# Refining a helical minibinder against a Gag-pol polyprotein

The starting design was a 73-residue minibinder that rested its first and third helices against a sequence from the Gag-pol polyprotein of Sesamum latifolium. Helix 1 made largely polar contacts near the target's Gln63 and Asp70, while helix 3 lay along the target helix bearing Tyr14, Lys18 and Phe21. All structures and binding effects here were computed rather than measured, and may be mistaken.

Target sequence: MKEVYAIPDRHTRYVATKEFFRTKMTEGTSVQEHGVKMLSLVEKLEDLKAGFNNDTYVNVILQSLPPSFDPFIVNFNMNGLEKSINELINMLVQYEAMIKKPVSSVLVGEVSTSKAKGKSVRR

Starting design: SPAEAERYLRNIIQQAKGYFPYARRLIKAVKDKKLKRAMKRTLKKLTKAVKGRSSYDYILDLFVELILLVASA

Computed backbone of the complex, before any changes:
């Protein structure tokens, strides 16, 4: 048995920690599904006694988001928000729904004065 | 994409830099000389990689190694 003398907890913790930091959301995919993935990675780290404090979890999740979320990240950090992971994911889901709607208030400074054609890509 | 890759590199560099003060404090407190030397060596490599903007994967591997060494303290 090749694992008889292994130290699986150290290697397992290394792999899980690396996965947590390197997992990124692909632009255009669901932030809710990404949030579920990140929560599962956090739970894995906690089970392995390799967890971090909440600030670290929040920062890694924010930094895992694609560029379309940059305005959310800037606003979140600028207001010094202190949220749990679940609260953060709920805010991200709401933000995603907002930026997918063709209304003028989607982003600060973004304007869509008319949607007569219903174009989803423009503006 | 090149833009996404650059963004990820900036983010991991920022995360590593934010960890340095904590890592330095724990290194000073460590009594086990073998562990202390490993922590110092890894922090030195990571600091150099961050300053030189080495590849994302190299910086991440060093960062995770340092995190686990610190957790062993």
């Amino acid at each position: 048995m090749k694992e008889v003398y292994a130290i699986p907890d150290r290697h397992t913790r290394y792999v899980a920690t690396k996965e947590f930091f390197r997992t990124k959301m692909t632009e255009g995919t669901s932030v809710q599904e990404h949030g579920v993935k990140m929560l599962s990675l956090v739970e894995k780290l906690e089970d392995l006694k390799a967890g971090f404090n909440n600030d670290t979890y929040v920062n890694v999740i924010l930094q895992s988001l694609p560029p379309s979320f940059d305005p959310f990240i800037v606003n979140f950090n600028m207001n010094g928000l202190e949220k749990s992971i679940n609260e953060l994911i709920n805010m991200l889901v709401q933000y995603e729904a907002m930026i997918k709607k063709p209304v003028s208030s989607v982003l600060v400074g973004e304007v869509s004065t008319s949607k007569a054609k219903g174009k989803s890509v423009r503006r | 994409s090149p833009a996404e890759a650059e963004r990820y590199l900036r983010n991991i560099i920022q995360q590593a830099k934010g960890y340095f003060p904590y890592a330095r404090r724990l290194i000073k407190a460590v009594k086990d000389k073998k562990l202390k030397r490993a922590m110092k060596r890894t922090l030195k490599k990571l600091t150099k990689a961050v300053k030189g903007r080495s590849s994302y994967d190299y910086i991440l591997d060093l960062f995770v190694e340092l995190i686990l060494l610190v957790a062993s303290a």

Each round made substitutions in the binder and compared the result with the baseline, the best design up to that point.

## Round 1

Judged against the baseline, lysine in place of Arg7 with histidine in place of Gln14, both in helix 1, diminished predicted binding. Arg7 had formed a salt bridge with target Asp70, hydrogen-bonded to the backbone of target Leu65 and packed against the two prolines that follow. Gln14 only grazed target Gln63. The variant had no reliable pose. Lysine keeps the charge but lacks arginine's branched set of hydrogen-bond donors, a possible but unisolated cause.

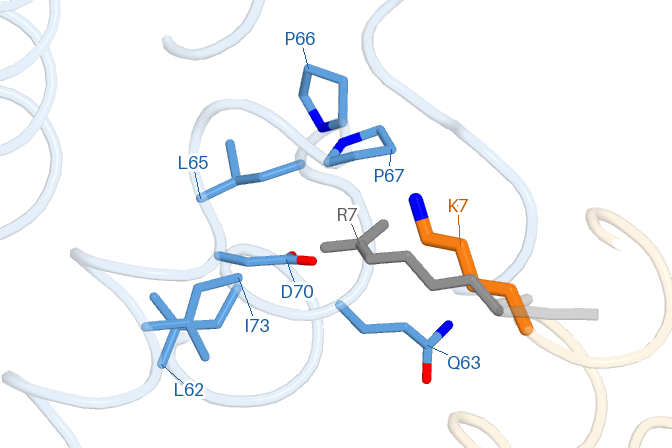
Lysine in place of Arg7 near target Leu65, Pro66, Pro67 and Asp70, with the old side chain gray, the new one orange and target residues blue. Dashes in these pictures mark polar contacts in a single prediction; the discussion ignores those that don't recur across predictions.

## Round 2

The binder with glycine in place of Glu65 and isoleucine in place of Leu69 fell far short of the baseline in predicted binding. These helix 3 residues had only brushed target Tyr14 and Arg10, respectively, so contacts explained little. Glycine may have destabilized the helix.

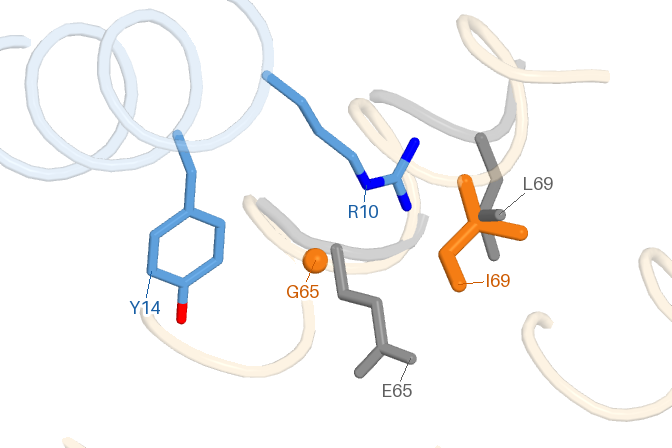
Glycine in place of Glu65 and isoleucine in place of Leu69, laid onto the earlier pose near target Arg10 and Tyr14.

## Round 3

With lysine in place of Glu4 and glycine in place of Ala71, predicted affinity went down. Glu4, in helix 1, had scarcely met target Glu27, and Ala71, in helix 3, had scarcely met target Arg13. No dependable pose emerged, and such faint contacts did not account for the decline.

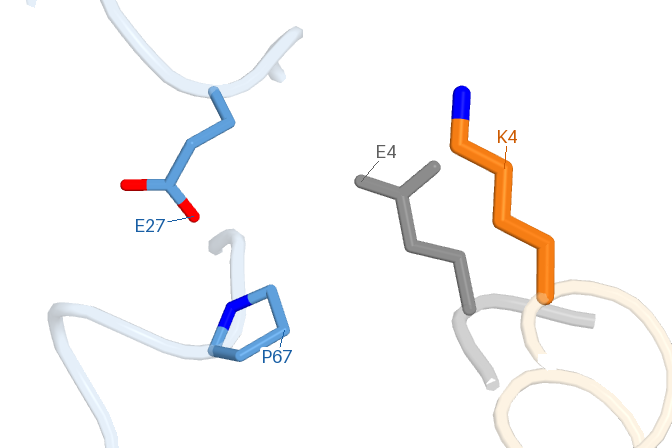
Lysine in place of Glu4 near target Glu27 and Pro67.

## Round 4

Glycine in place of Leu60 was predicted to make a much looser binder. This helix 3 leucine had packed against target Lys18, Phe21 and Arg22. Removing it probably stripped nonpolar cover from the ring and the long stems of the basic residues, and the variant could not be placed confidently.

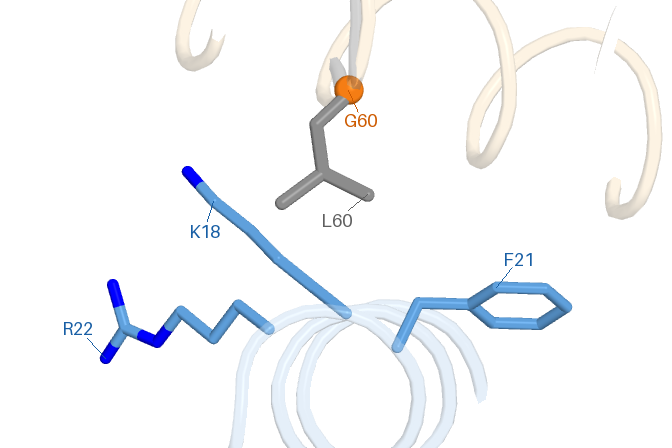
Glycine in place of Leu60, laid onto the earlier pose near target Lys18, Phe21 and Arg22.

## Round 5

Against the baseline, lysine in place of Arg7 with aspartate in place of Gln15 sharply reduced predicted binding. Gln15, in helix 1, had packed against target Phe21 and Gln63 and hydrogen-bonded to the latter. The new pose was uncertain. A carboxylate may suit that aromatic neighborhood poorly, although Arg7's contacts were disturbed too.

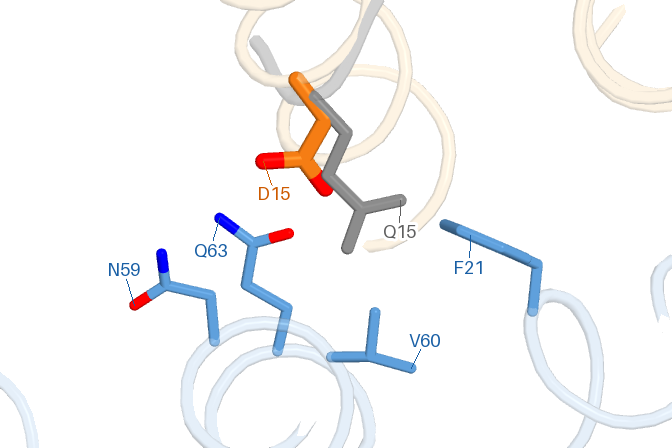
Aspartate in place of Gln15, laid onto the earlier pose near target Phe21 and Gln63.

## Round 6

The binder carrying arginine in place of Gln15 outperformed the baseline in predicted binding. Arginine kept the contact with target Phe21 and traded target Gln63 for packing against target Asn59 and Val60, plus a hydrogen bond to the Asn59 backbone. Binder Asn11 lost its bond to the backbone of target Gln63, but the new contacts apparently outweighed this. Arg15 was carried forward.

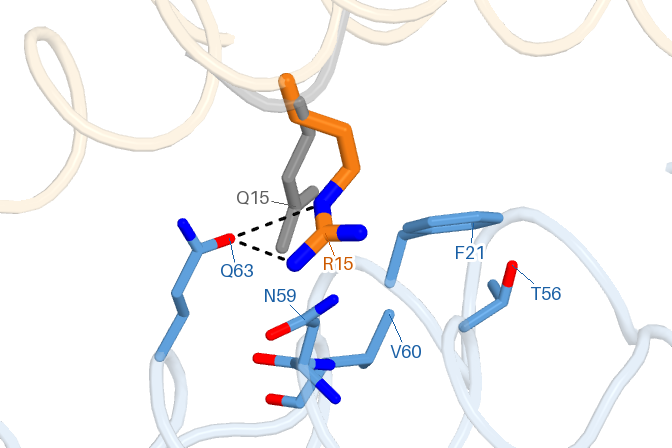
Arginine in place of Gln15 near target Phe21, Asn59, Val60 and Gln63.

## Round 7

With asparagine in place of Asp57, predicted affinity dropped steeply. This helix 3 aspartate had no steady target contact, so no lost bond explained the result. Its negative charge may have favored the basic target surface nearby.

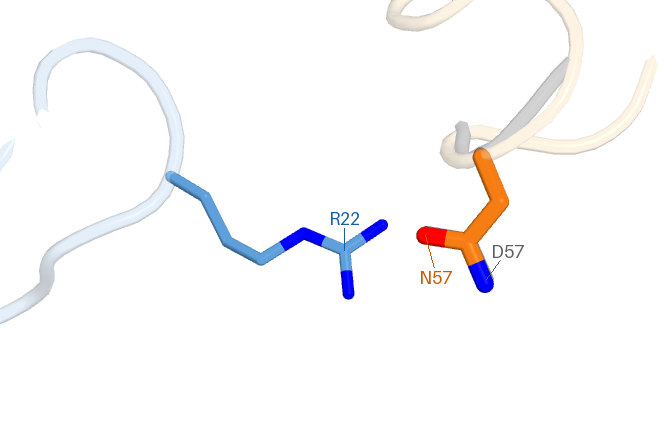
Asparagine in place of Asp57, laid onto the earlier pose near target Arg22.

## Round 8

Methionine in place of Arg7 made for a far looser binder in the predictions, with no settled pose. Methionine is long and flexible, but can neither pair with target Asp70 nor donate a side-chain hydrogen bond to target Leu65. Polar anchoring therefore seemed to matter here.

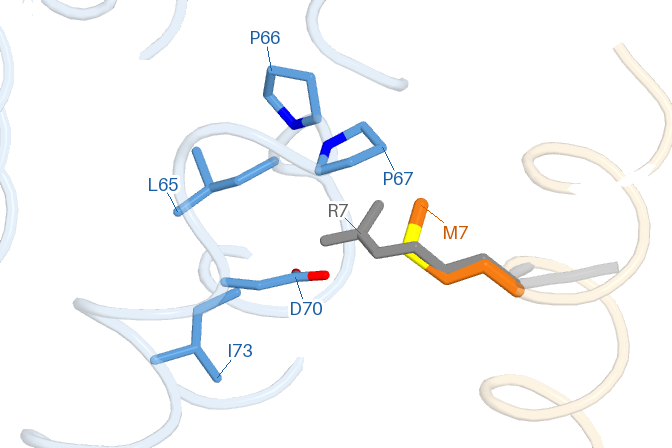
Methionine in place of Arg7, laid onto the earlier pose near target Leu65, Pro67 and Asp70.

## Round 9

Relative to the baseline, tyrosine in place of Glu4 with isoleucine in place of Asp57 greatly diminished predicted binding. Glu4 now lay against target Pro67, close to the like charge of target Glu27. Any relief of that repulsion did not yield a trustworthy pose. Losing Asp57 was a plausible cause, given round 7.

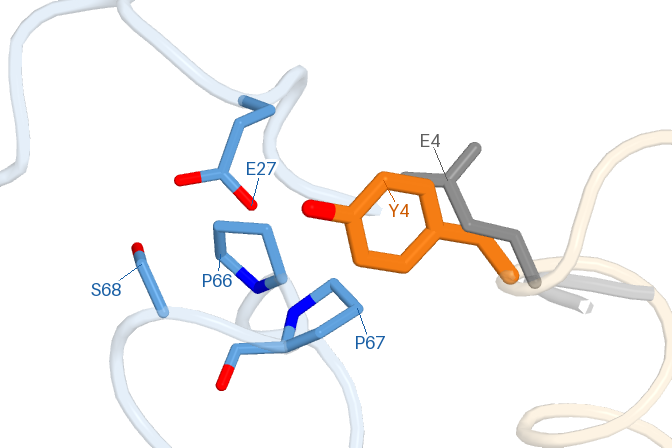
Tyrosine in place of Glu4, laid onto the earlier pose near target Glu27 and Pro67.

## Round 10

The binder with serine in place of Asn11 and asparagine in place of Arg15 far surpassed the baseline in predicted binding. In helix 1, Asn11 had merely packed against target Gln63, whereas serine hydrogen-bonded to both it and target Lys24. Asn15 gave up arginine's contacts with target Asn59 and Val60, but kept target Phe21 and also bonded to Gln63.

Elsewhere, binder Ile67 reached target Thr17, and binder Glu4 no longer sat close to target Glu27. The smaller polar pair may have let the helices settle better. Both substitutions were kept, sharing the credit.

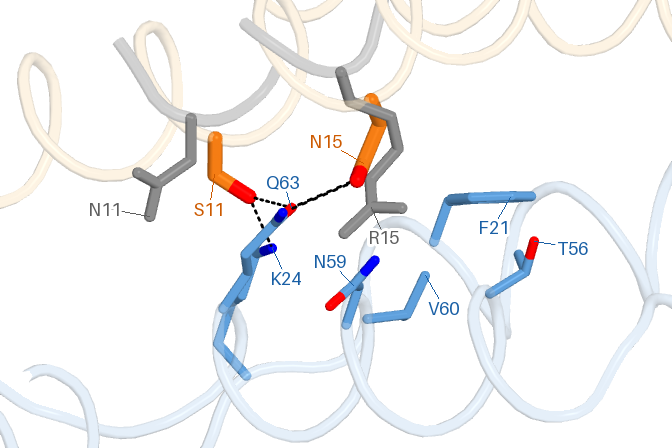
Serine in place of Asn11 and asparagine in place of Arg15 near target Phe21, Lys24 and Gln63.

## Round 11

With isoleucine in place of Leu60 and methionine in place of Phe63, predicted affinity fell heavily. In helix 3, Leu60 had rested on target Lys18 and Arg22, and Phe63 on target Phe21. Both replacements were hydrophobic, yet no clear pose survived, suggesting that leucine's shape, the aromatic ring or both mattered.

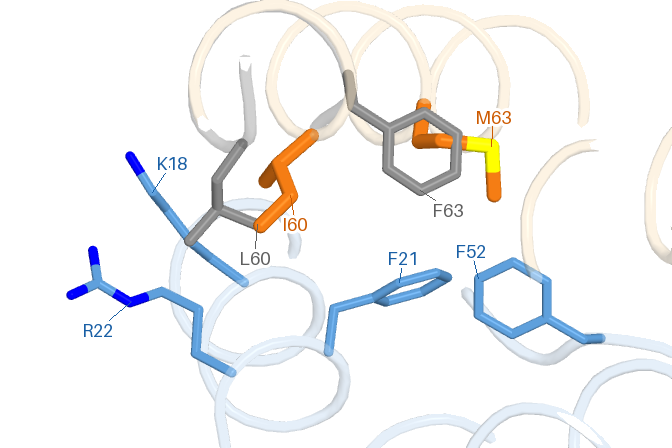
Isoleucine in place of Leu60 and methionine in place of Phe63 near target Lys18, Phe21 and Arg22.

## Round 12

Tyrosine in place of Leu60 with glutamine in place of Leu68 was expected to loosen binding greatly. Leu68, further along helix 3, had packed against target Arg13 and Tyr14. The variant's placement was unresolved. Tyrosine may have crowded one contact, or glutamine may have been too polar for the other.

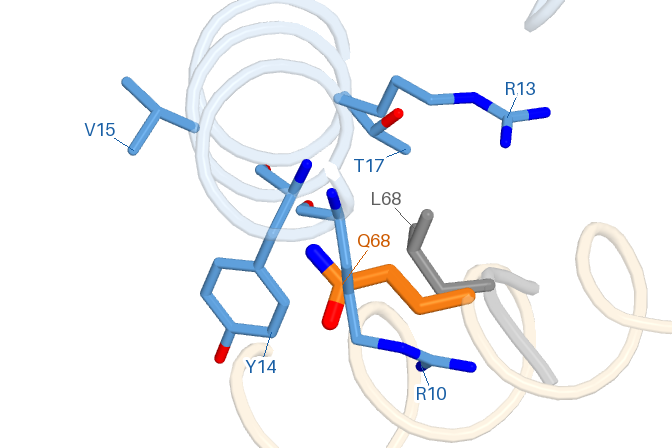
Glutamine in place of Leu68, laid onto the earlier pose near target Arg13 and Tyr14.

## Round 13

Judged against the baseline, asparagine in place of Val64 severely weakened predicted binding. This helix 3 valine had nestled among target Tyr14, Thr17 and Lys18. Burying an amide there probably cost hydrogen bonds to water without replacing them, and no convincing pose remained.

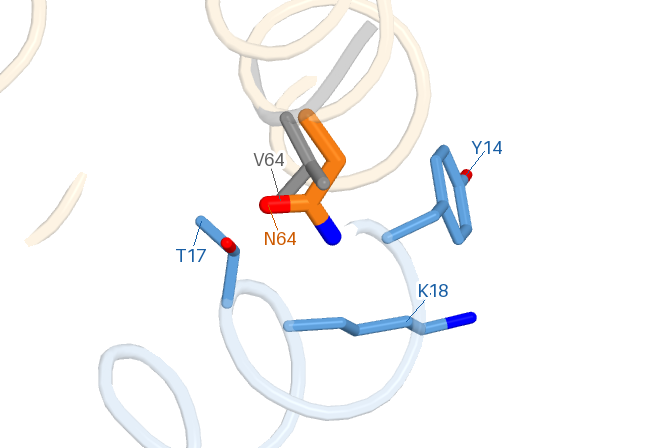
Asparagine in place of Val64, laid onto the earlier pose near target Tyr14, Thr17 and Lys18.

## Round 14

The binder carrying glutamate in place of Asp61 trailed the baseline badly in predicted binding. From helix 3, aspartate had hydrogen-bonded to target Tyr14 and formed a salt bridge with target Lys18. Glutamate made neither bond and only skimmed Tyr14. One extra methylene apparently carried the same charge out of position.

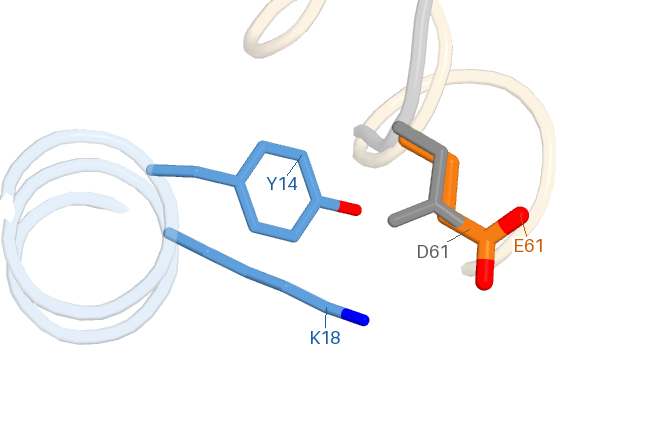
Glutamate in place of Asp61 near target Tyr14 and Lys18.

## Round 15

With aspartate in place of Tyr8 and isoleucine in place of Val64, predicted affinity went up. In helix 1, Asp8 turned a packing contact with target Lys24 into a salt bridge. Ile64 met the same three target residues as valine, perhaps filling the space more fully.

Binder Ser11 lost its bond to target Lys24 but gained packing against target Gln63. Binder Ile12 and Tyr19 reached target Phe21 and Thr56, respectively, while binder Asn15 left Phe21 and binder Ile67 left target Thr17. Both substitutions joined the baseline, their separate effects unknown.

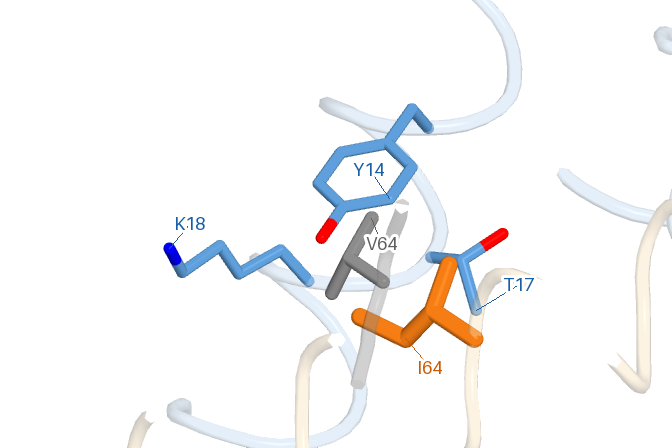
Isoleucine in place of Val64 near target Tyr14, Thr17 and Lys18.

## Round 16

Phenylalanine in place of Glu65 with valine in place of Leu69 was predicted to give a much looser binder. Glu65 had only grazed target Arg10, and Leu69 had no lasting contact, leaving the result largely unexplained. As in round 2, the pair removed an acid and put a beta-branched residue into helix 3, either of which could have hurt.

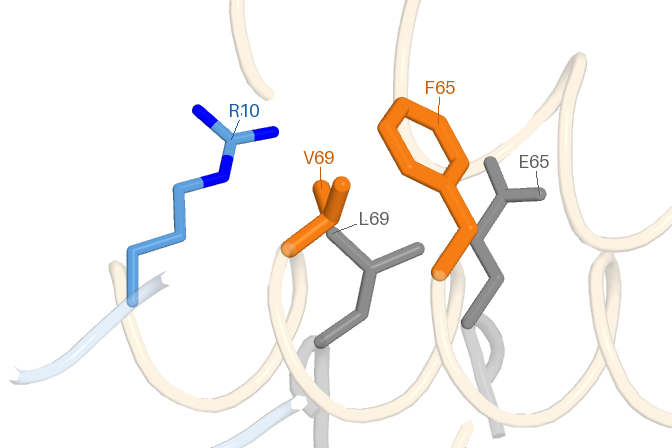
Phenylalanine in place of Glu65 and valine in place of Leu69 near target Arg10.

## The final design and what the target wants

The best design came from round 15 and carried Asp8, Ser11, Asn15 and Ile64. Its predicted binding far exceeded that of the starting design, and its interface was modelled with confidence.

Final design: SPAEAERDLRSIIQNAKGYFPYARRLIKAVKDKKLKRAMKRTLKKLTKAVKGRSSYDYILDLFIELILLVASA

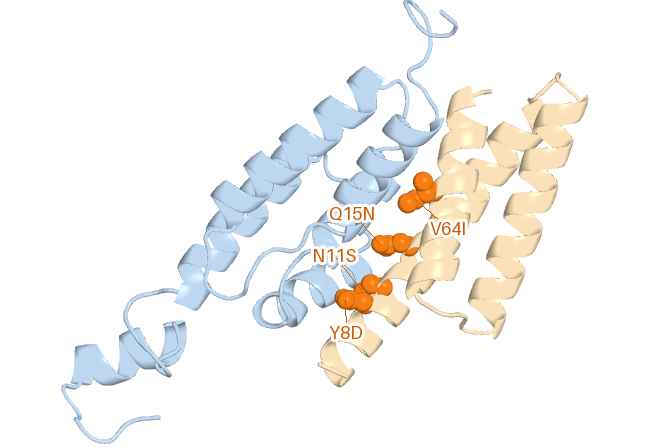
The whole final complex, with the target pale blue, the binder pale orange and side chains that differ from the start as orange spheres.

On helix 3, the predictions favored a well-fitted hydrophobic face: Leu60, Phe63, Ile64, Ile67 and Leu68, covering the target from Arg10 to Arg22 and reaching target Ala50 and Phe52. Beside it they favored two aspartates, Asp61 for target Tyr14 and Lys18, and Asp57, which in the final model formed a salt bridge with target Arg22.

On helix 1, they favored Arg7 for target Asp70 and the nearby backbone. Paired substitutions also supported an acid at position 8 for target Lys24, and small, neutral polar residues at 11 and 15 around target Gln63.

The predictions argued against glycine in helix 3, polar or reshaped side chains in the hydrophobic face (isoleucine at 64 excepted), neutralizing Asp57, lengthening Asp61 and replacing Arg7. Even the peripheral pair Glu65 and Leu69 fared best left alone.